A helical minibinder against a phage tail accessory factor

The starting design is a 79-residue minibinder with two helices rich in lysine and arginine. Modelling finds no reliable way to seat it on its target, a tail accessory factor from Caudoviricetes. All structures and binding outcomes here are computed, not measured.

Target sequence: MATLQKIVFVNFGLRKAGFSDDTMLSPPTPQQIQDALEDLDLYMREFHNDVKETPYIFAADLDAIDGSDDSGLDEKYLTAIGYQLAIRIIDDAQRDVPNGIAARAGRAMRALKTALWEPTDLKRRNDMPTGEGNKTWNPAGRFYYDGSDK

Starting binder: KKIIKKLKLKWKKKAKRVRKIFKKEKKKQLKKNKGDKKDYRAWNRRWNKYENKVLKRLKKKMKRKLKQAKKKEKKKKKS

Predicted complex (target, then binder):
Amino acid sequence: MATLQKIVFVNFGLRKAGFSDDTMLSPPTPQQIQDALEDLDLYMREFHNDVKETPYIFAADLDAIDGSDDSGLDEKYLTAIGYQLAIRIIDDAQRDVPNGIAARAGRAMRALKTALWEPTDLKRRNDMPTGEGNKTWNPAGRFYYDGSDK
Amino acid sequence: KKIIKKLKLKWKKKAKRVRKIFKKEKKKQLKKNKGDKKDYRAWNRRWNKYENKVLKRLKKKMKRKLKQAKKKEKKKKKS
Repeated sequence: MATLQKIVFVNFGLRKAGFSDDTMLSPPTPQQIQDALEDLDLYMREFHNDVKETPYIFAADLDAIDGSDDSGLDEKYLTAIGYQLAIRIIDDAQRDVPNGIAARAGRAMRALKTALWEPTDLKRRNDMPTGEGNKTWNPAGRFYYDGSDK
Repeated sequence: KKIIKKLKLKWKKKAKRVRKIFKKEKKKQLKKNKGDKKDYRAWNRRWNKYENKVLKRLKKKMKRKLKQAKKKEKKKKKS
């Protein structure tokens, strides 16, 4: 399985954030690239904590991150992680994240999560006819699903 | 003024998220090494150093953004 260099993720994020050669007078600066590489490593630590462990290869030192370093991730991670990185880059530039970027990031992340979770825990196999497990949810946390304050 | 206040709030939130990430990893490592305190102590020392480095870089990054925001605010007052 072919894995991607970290710079591939960084370039994706920079392009979506509008730091490509067509949207800037010059290409991204070395500082912007280095900042994005650091953000990638930090985001992946957050991803491991909050979502799922991945084969991502963490740098031993933030100063030692190089764009040619192997990320350990293949192409299925690119869109989801790249958009999440773009959101971080836009936020750092003190810009509002465009709704289109946020929507694509959410869609890509949902697709990645679905691909990462095993079928034995699948909703498709548990095609129960009725309100299965509604009673197993925390009333305060899960009850907020309809978007109302109640 | 408002932009500067917003930026400081963003920095605080980012720093809080970083500390949460590192705290959660500490809990996982502690569970793994509950019978081998020597290895945990060595790991914890390196992890704390790494966390401090991340927080320092985050602070440096926000300092640059604050400087940029202050320049924008100064320009706005002249108009």

Edits always name binder residues. Each variant is compared with the parent sequence, meaning the best design so far.

We begin with K61R in helix 2, where the lysine has no assignable partners. Under this edit, predicted affinity goes up, and the variant becomes the parent sequence. The binder now has a defined position, with R61 hydrogen bonding to the backbone of target D35 and forming salt bridges with target D35, E38, D39 and D92. Arginine's broad guanidinium group probably spans this acidic cluster better than lysine's compact amine.

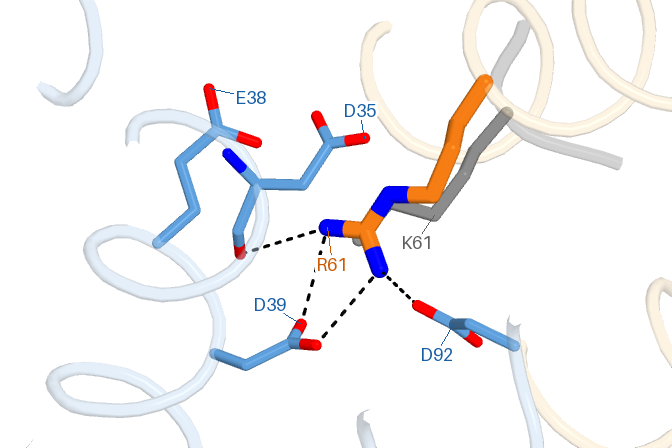
K61R beside target D35, E38, D39 and D92, with the old side chain gray, the new one orange and target residues blue. Only one of the repeated predictions is pictured each time, with dashes for its possible hydrogen bonds; the text follows the consensus of the predictions, so the two can differ.

Next come L7Y, K10Y and V54R. In the parent, L7 grazes target Q94, K10 pairs with target D91, and V54 rests on target L42 and L62. If these edits are introduced, the computed verdict is little change, so they are dropped. Both tyrosines lie against target Q94, Y10 hydrogen bonds to target D92, and R54 pairs with target D41. These gains may simply offset the lost K10 salt bridge.

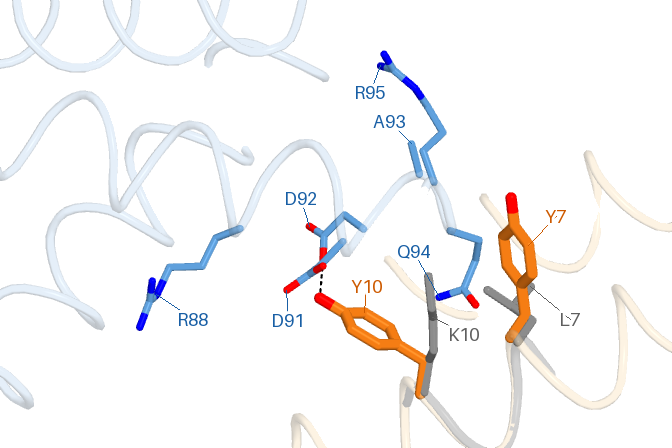
K10Y and L7Y near target D91, D92 and Q94.

Now consider L7V, R17H, V54M and K77A. L7 and V54 sit as before, R17 pairs with target E46 but lies near the positive target R88, and K77 has no lasting partner. The predicted result is a gain over the parent sequence, and all four edits carry forward. V7 nestles against target Q94, M54 covers target L42 and L62, and H17 hydrogen bonds to target E46. Relief of charge repulsion at position 17 is a plausible contributor, though no edit is isolated.

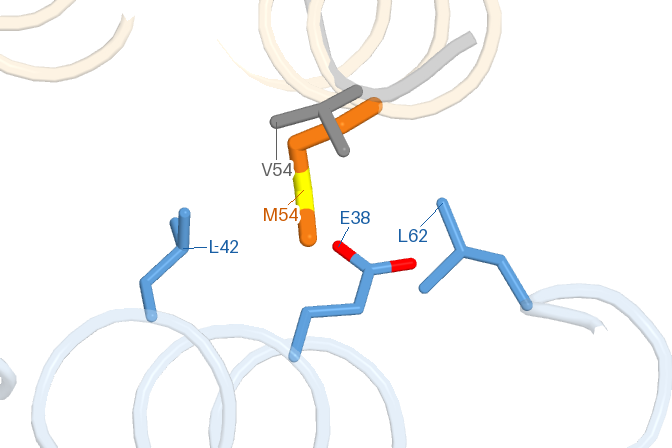
V54M near target E38, L42 and L62, with the old binder laid onto the new pose.

Another variant combines K24P, N33Q, R46E and R61Q. K24 touches target N49 and D50, N33 and R46 are unengaged, and R61 occupies the acidic cluster. Modelled recognition is far poorer than in the parent sequence, which stands. No dependable complex emerges. Glutamine lacks arginine's charge and proline tends to break helices, so either could be responsible.

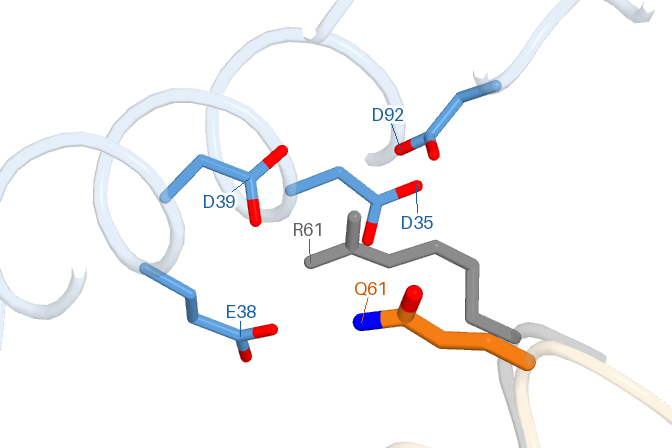
R61Q laid onto the parent's pose, beside target D35, E38, D39 and D92.

Take K10Y, K28R, M54R and R57N. K10 meets target D91 and Q94, K28 hydrogen bonds to target N49, M54 covers target L42 and L62, and R57 bridges target E38 and D63. These edits yield a binder expected to grip about as firmly, and none is kept. Y10 hydrogen bonds to target D92, N57 to target E38, and R28 pairs with target E53. The new interactions perhaps balance the salt bridges surrendered at positions 10 and 57.

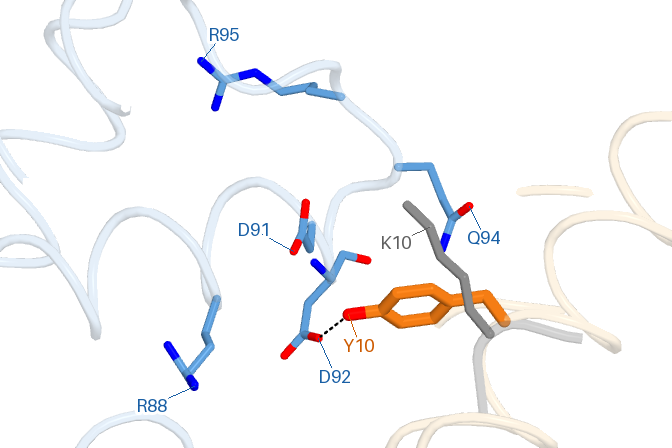
K10Y near target D91, D92 and Q94.

With K24R, W47Y and R57Y, the contacts at stake are K24 with target N49 and D50, W47 with target R45, and R57 with target E38, L62 and D63. The predicted effect on binding is detrimental, and the parent stays. R24 still pairs with target D50, and Y47 still leans on target R45. Y57 keeps the arginine's neighbours but cannot form salt bridges, a possible cost, although the variant containing R57N absorbs a similar loss.

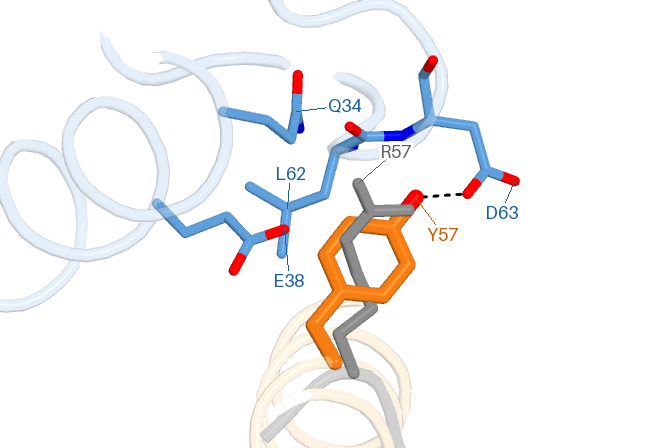
R57Y among target Q34, E38, L62 and D63.

The next set is K10I, E25D, W47Y and R61Y. K10 pairs with target D91, E25 brushes target N49, W47 lies on target R45, and R61 holds the acidic cluster. Under these edits, computed affinity falls steeply, and they are discarded. The binder has no settled placement. Losing R61 is the feature shared with the earlier collapse, which makes it the leading suspect.

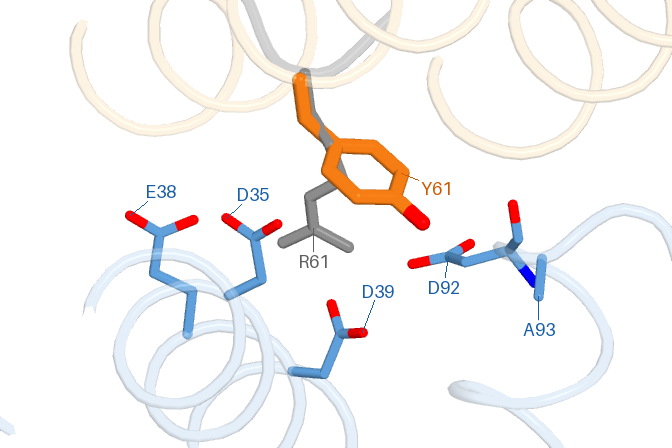
R61Y laid onto the parent's pose, near target D35, E38, D39 and D92.

K31R alters a helix 1 lysine with no regular target partner. If it is introduced, the predicted verdict is essentially no change, and the lysine stays. The arginine finds no partner either, suggesting that this swap pays only where the target offers something to hold.

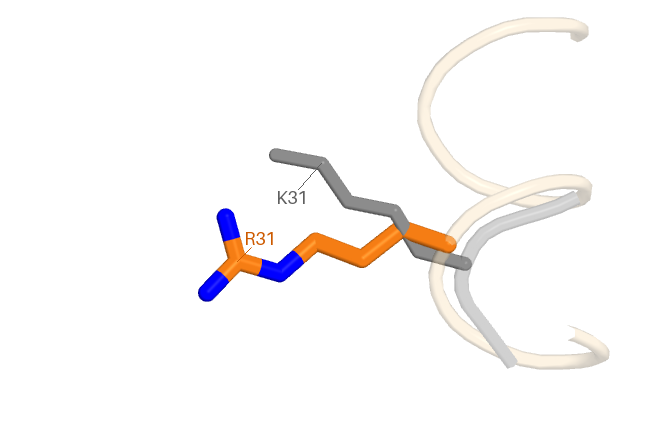
K31R, with no target residue close enough to draw.

Consider E25D, Y50S and R61M. E25 skims target N49, Y50 touches target L62 and the backbone of target A59, and R61 sits in the cluster. The modelled result is a large loss relative to the parent sequence, which is retained. The complex can no longer be placed with confidence. Methionine is long but uncharged, so reach alone seems insufficient at position 61, though the other edits may contribute.

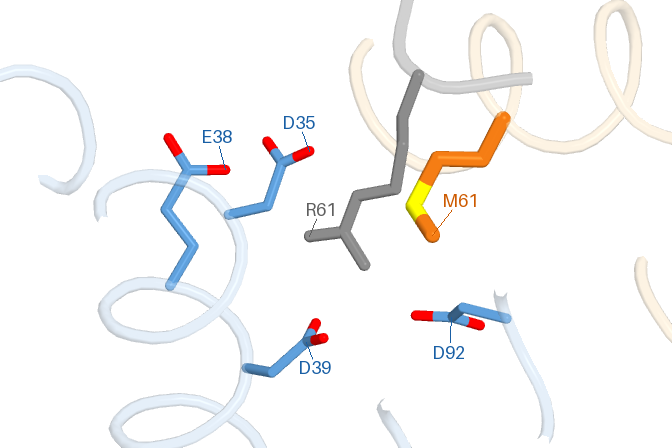
R61M beside target D35, E38, D39 and D92.

E25D and R61Y now appear with M54L and R64I. E25, M54 and R61 have the partners already described, while R64 lies along target Q31 and pairs with target D35. Predicted recognition is far poorer, and the edits are set aside. Again there is no reliable pose. Removing both arginines probably leaves the acids around target D35 without a countercharge.

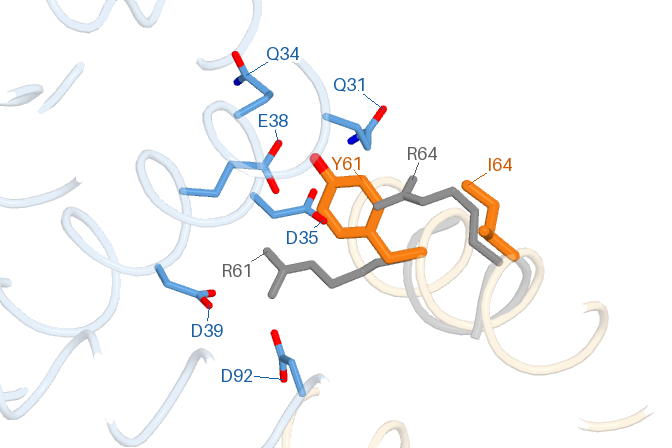
R61Y and R64I laid onto the parent's pose, near target Q31, D35, E38 and D39.

Turn to K28H, W47F, Y50K and L58P. K28 bonds to target N49, W47 rests on target R45, Y50 meets target A59 and L62, and L58 just reaches target L42. The edits yield a binder expected to grip less firmly, so the parent remains. H28 lies against target N49, F47 and P58 lose touch, and K50 brings positive charge near target R45. That repulsion and a proline within helix 2 are both likely liabilities.

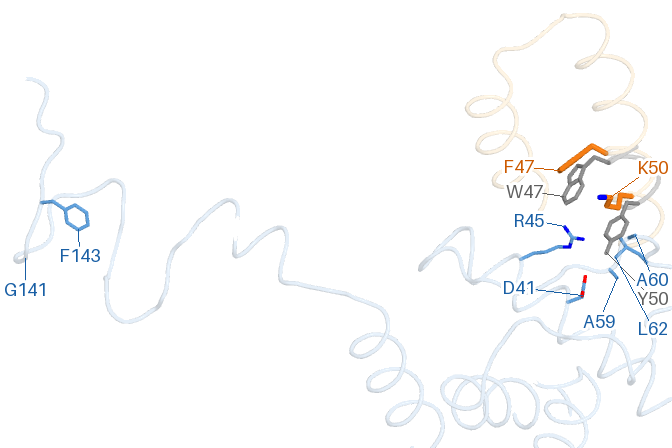
Y50K and W47F near target D41, R45, A59 and L62.

K32N replaces a lysine that has no persistent contact in the parent. Its computed effect on binding is about neutral, and it is not adopted. The pose shifts and binder K28 pairs with target E53, but N32 itself stays unengaged, which may be why little changes.

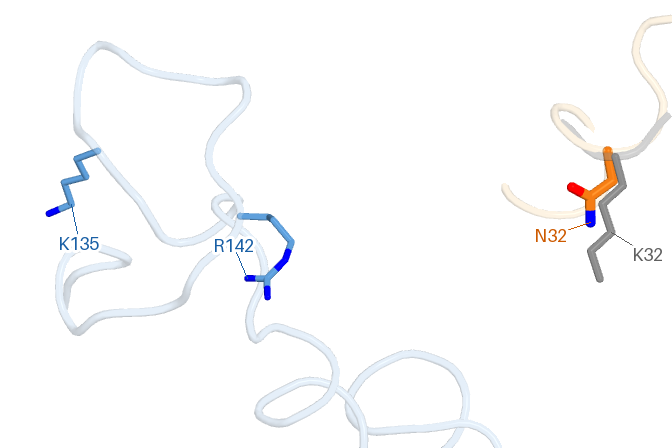
K32N with target K135 and R142.

Next are K10R, L30Y and W47I. K10 engages target D91 and Q94, L30 is free of the target, and W47 leans on target R45. Under these edits, predicted affinity rises, giving a new parent sequence. R10 keeps the salt bridge to target D91 and adds a hydrogen bond to target Q94. The pose shifts, I47 only grazes target R45, binder F22 settles against that residue, and binder Y50 hydrogen bonds to target D41. The benefit may come from this reseating, but it cannot be assigned to one edit.

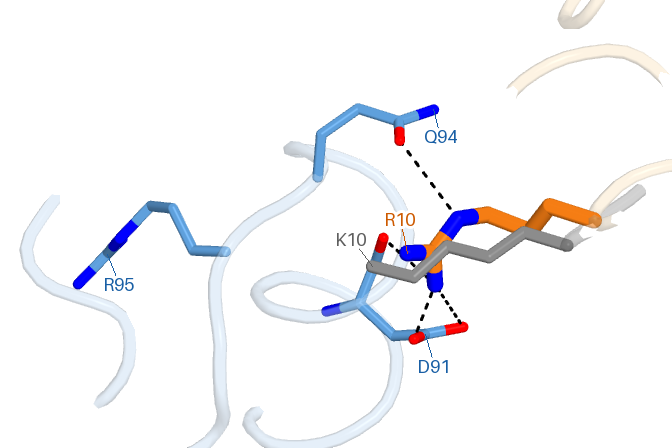
K10R beside target D91, Q94 and R95.

I3A trims a residue near the binder's amino terminus that has no stable target contact. If it is introduced, the modelled verdict is no real change, and I3 stays. Alanine is likewise unengaged, so this position probably matters little to the interface.

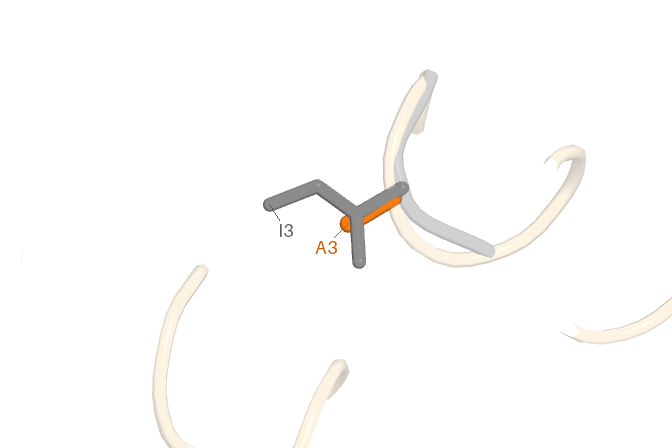
I3A, with no target residue near enough to show.

Now take R10H and N33M. R10 holds target D91 and Q94, while N33 has no partner. The predicted result is a gain over the parent sequence, and both edits are kept. H10 fits against target D91, D92 and Q94 and hydrogen bonds to D92, against which binder W11 and K14 now also pack. M33 remains unengaged. Closer packing may explain the gain, but Y10 makes similar contacts in variants that only tie, so the explanation is incomplete.

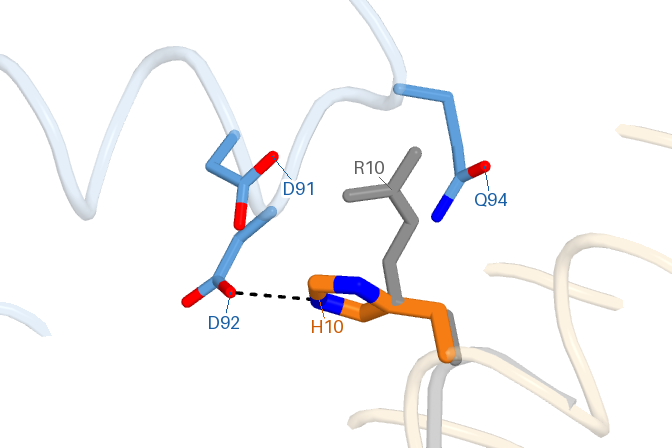
R10H beside target D91, D92 and Q94.

N44L changes a helix 2 residue without a consistent target neighbour. Computed recognition is roughly equal to that of the parent sequence, which is kept. Binder Y50 picks up contact with target A60, but the leucine apparently has no target surface to bury itself against.

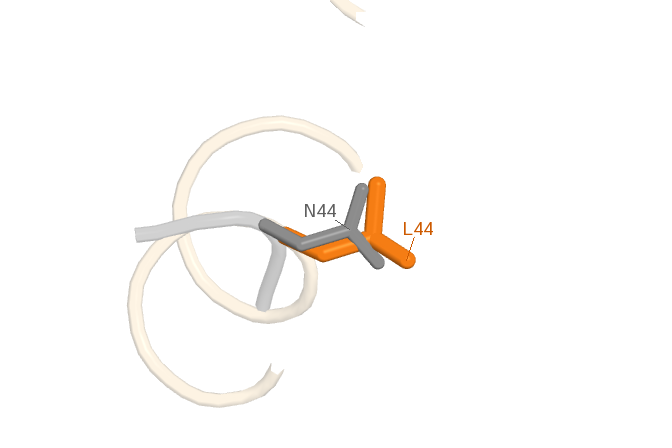
N44L, with no target residue within drawing range.

K65A removes a lysine that lightly touches target D92. It yields a binder predicted to grip more firmly, and the edit carries forward. Alanine makes no lasting contact, and binder K14 loses its salt bridge to target D39. The contacts do not explain this gain.

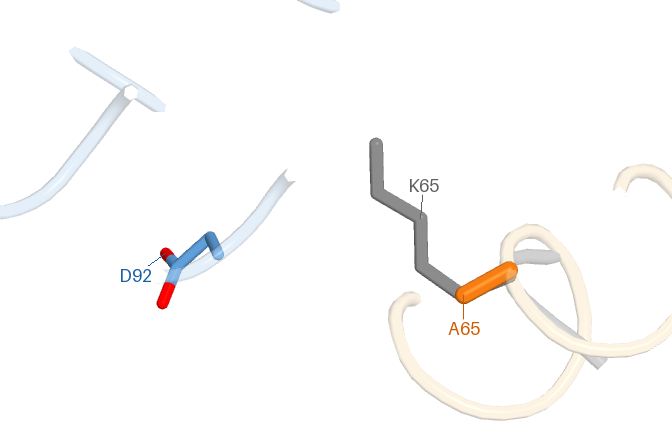
K65A near target D92.

Y50V comes paired with K70R. Y50 hydrogen bonds to target D41 and lies on target D61 and L62, while K70 is unengaged. The predicted effect is about neutral, and neither edit is retained. V50 only brushes target R45, A59, A60 and L62, and R70 finds no partner, suggesting that the tyrosine's contacts are dispensable.

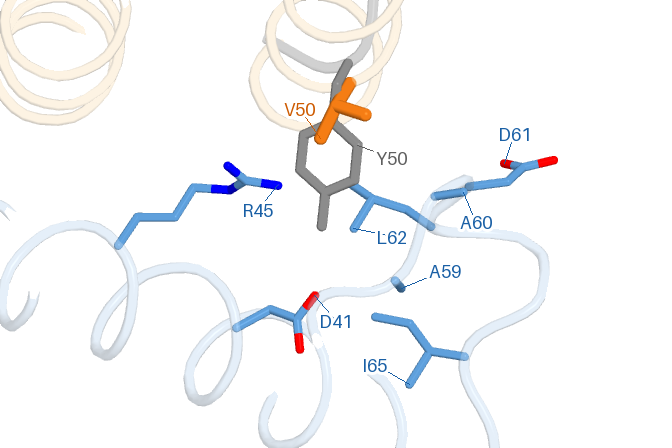
Y50V among target D41, R45, A59, A60, D61 and L62.

The best design overall carries L7V, K10H, R17H, L30Y, N33M, W47I, V54M, K61R, K65A and K77A. It is predicted to bind far better than the start, with a confidently modelled interface.

Final binder: KKIIKKVKLHWKKKAKHVRKIFKKEKKKQYKKMKGDKKDYRAWNRRINKYENKMLKRLKKRMKRALKQAKKKEKKKAKS

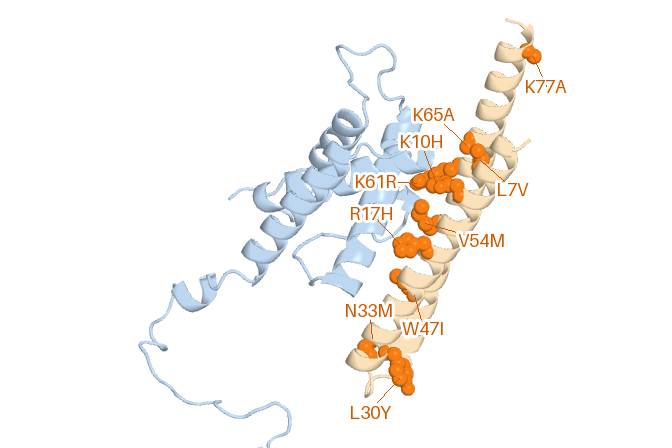
The whole final complex, with the target pale blue, the binder pale orange and side chains that differ from the start as orange spheres.

What the predictions favor most is arginine at binder position 61, facing target D35, E38 and D39. It alone gives the starting design a defined pose, and every variant replacing it loses that pose, though always alongside other edits. Binder K53, R57 and R64 extend the positive stripe along helix 2, while K24 on helix 1 pairs with target D50.

Between the charges, the favored design places nonpolar side chains: V7 on target Q94, V18 and I21 on target L42, F22 on target R45, and M54 on target L62. Histidines at binder positions 10 and 17 supply compact hydrogen-bonding groups for target D92 and E46, and positions 47 and 50 do not appear to need large rings. The predictions argue against stripping charge from the arginine stripe and, less certainly, against placing positive residues beside target R45 or R88 or putting proline inside either helix.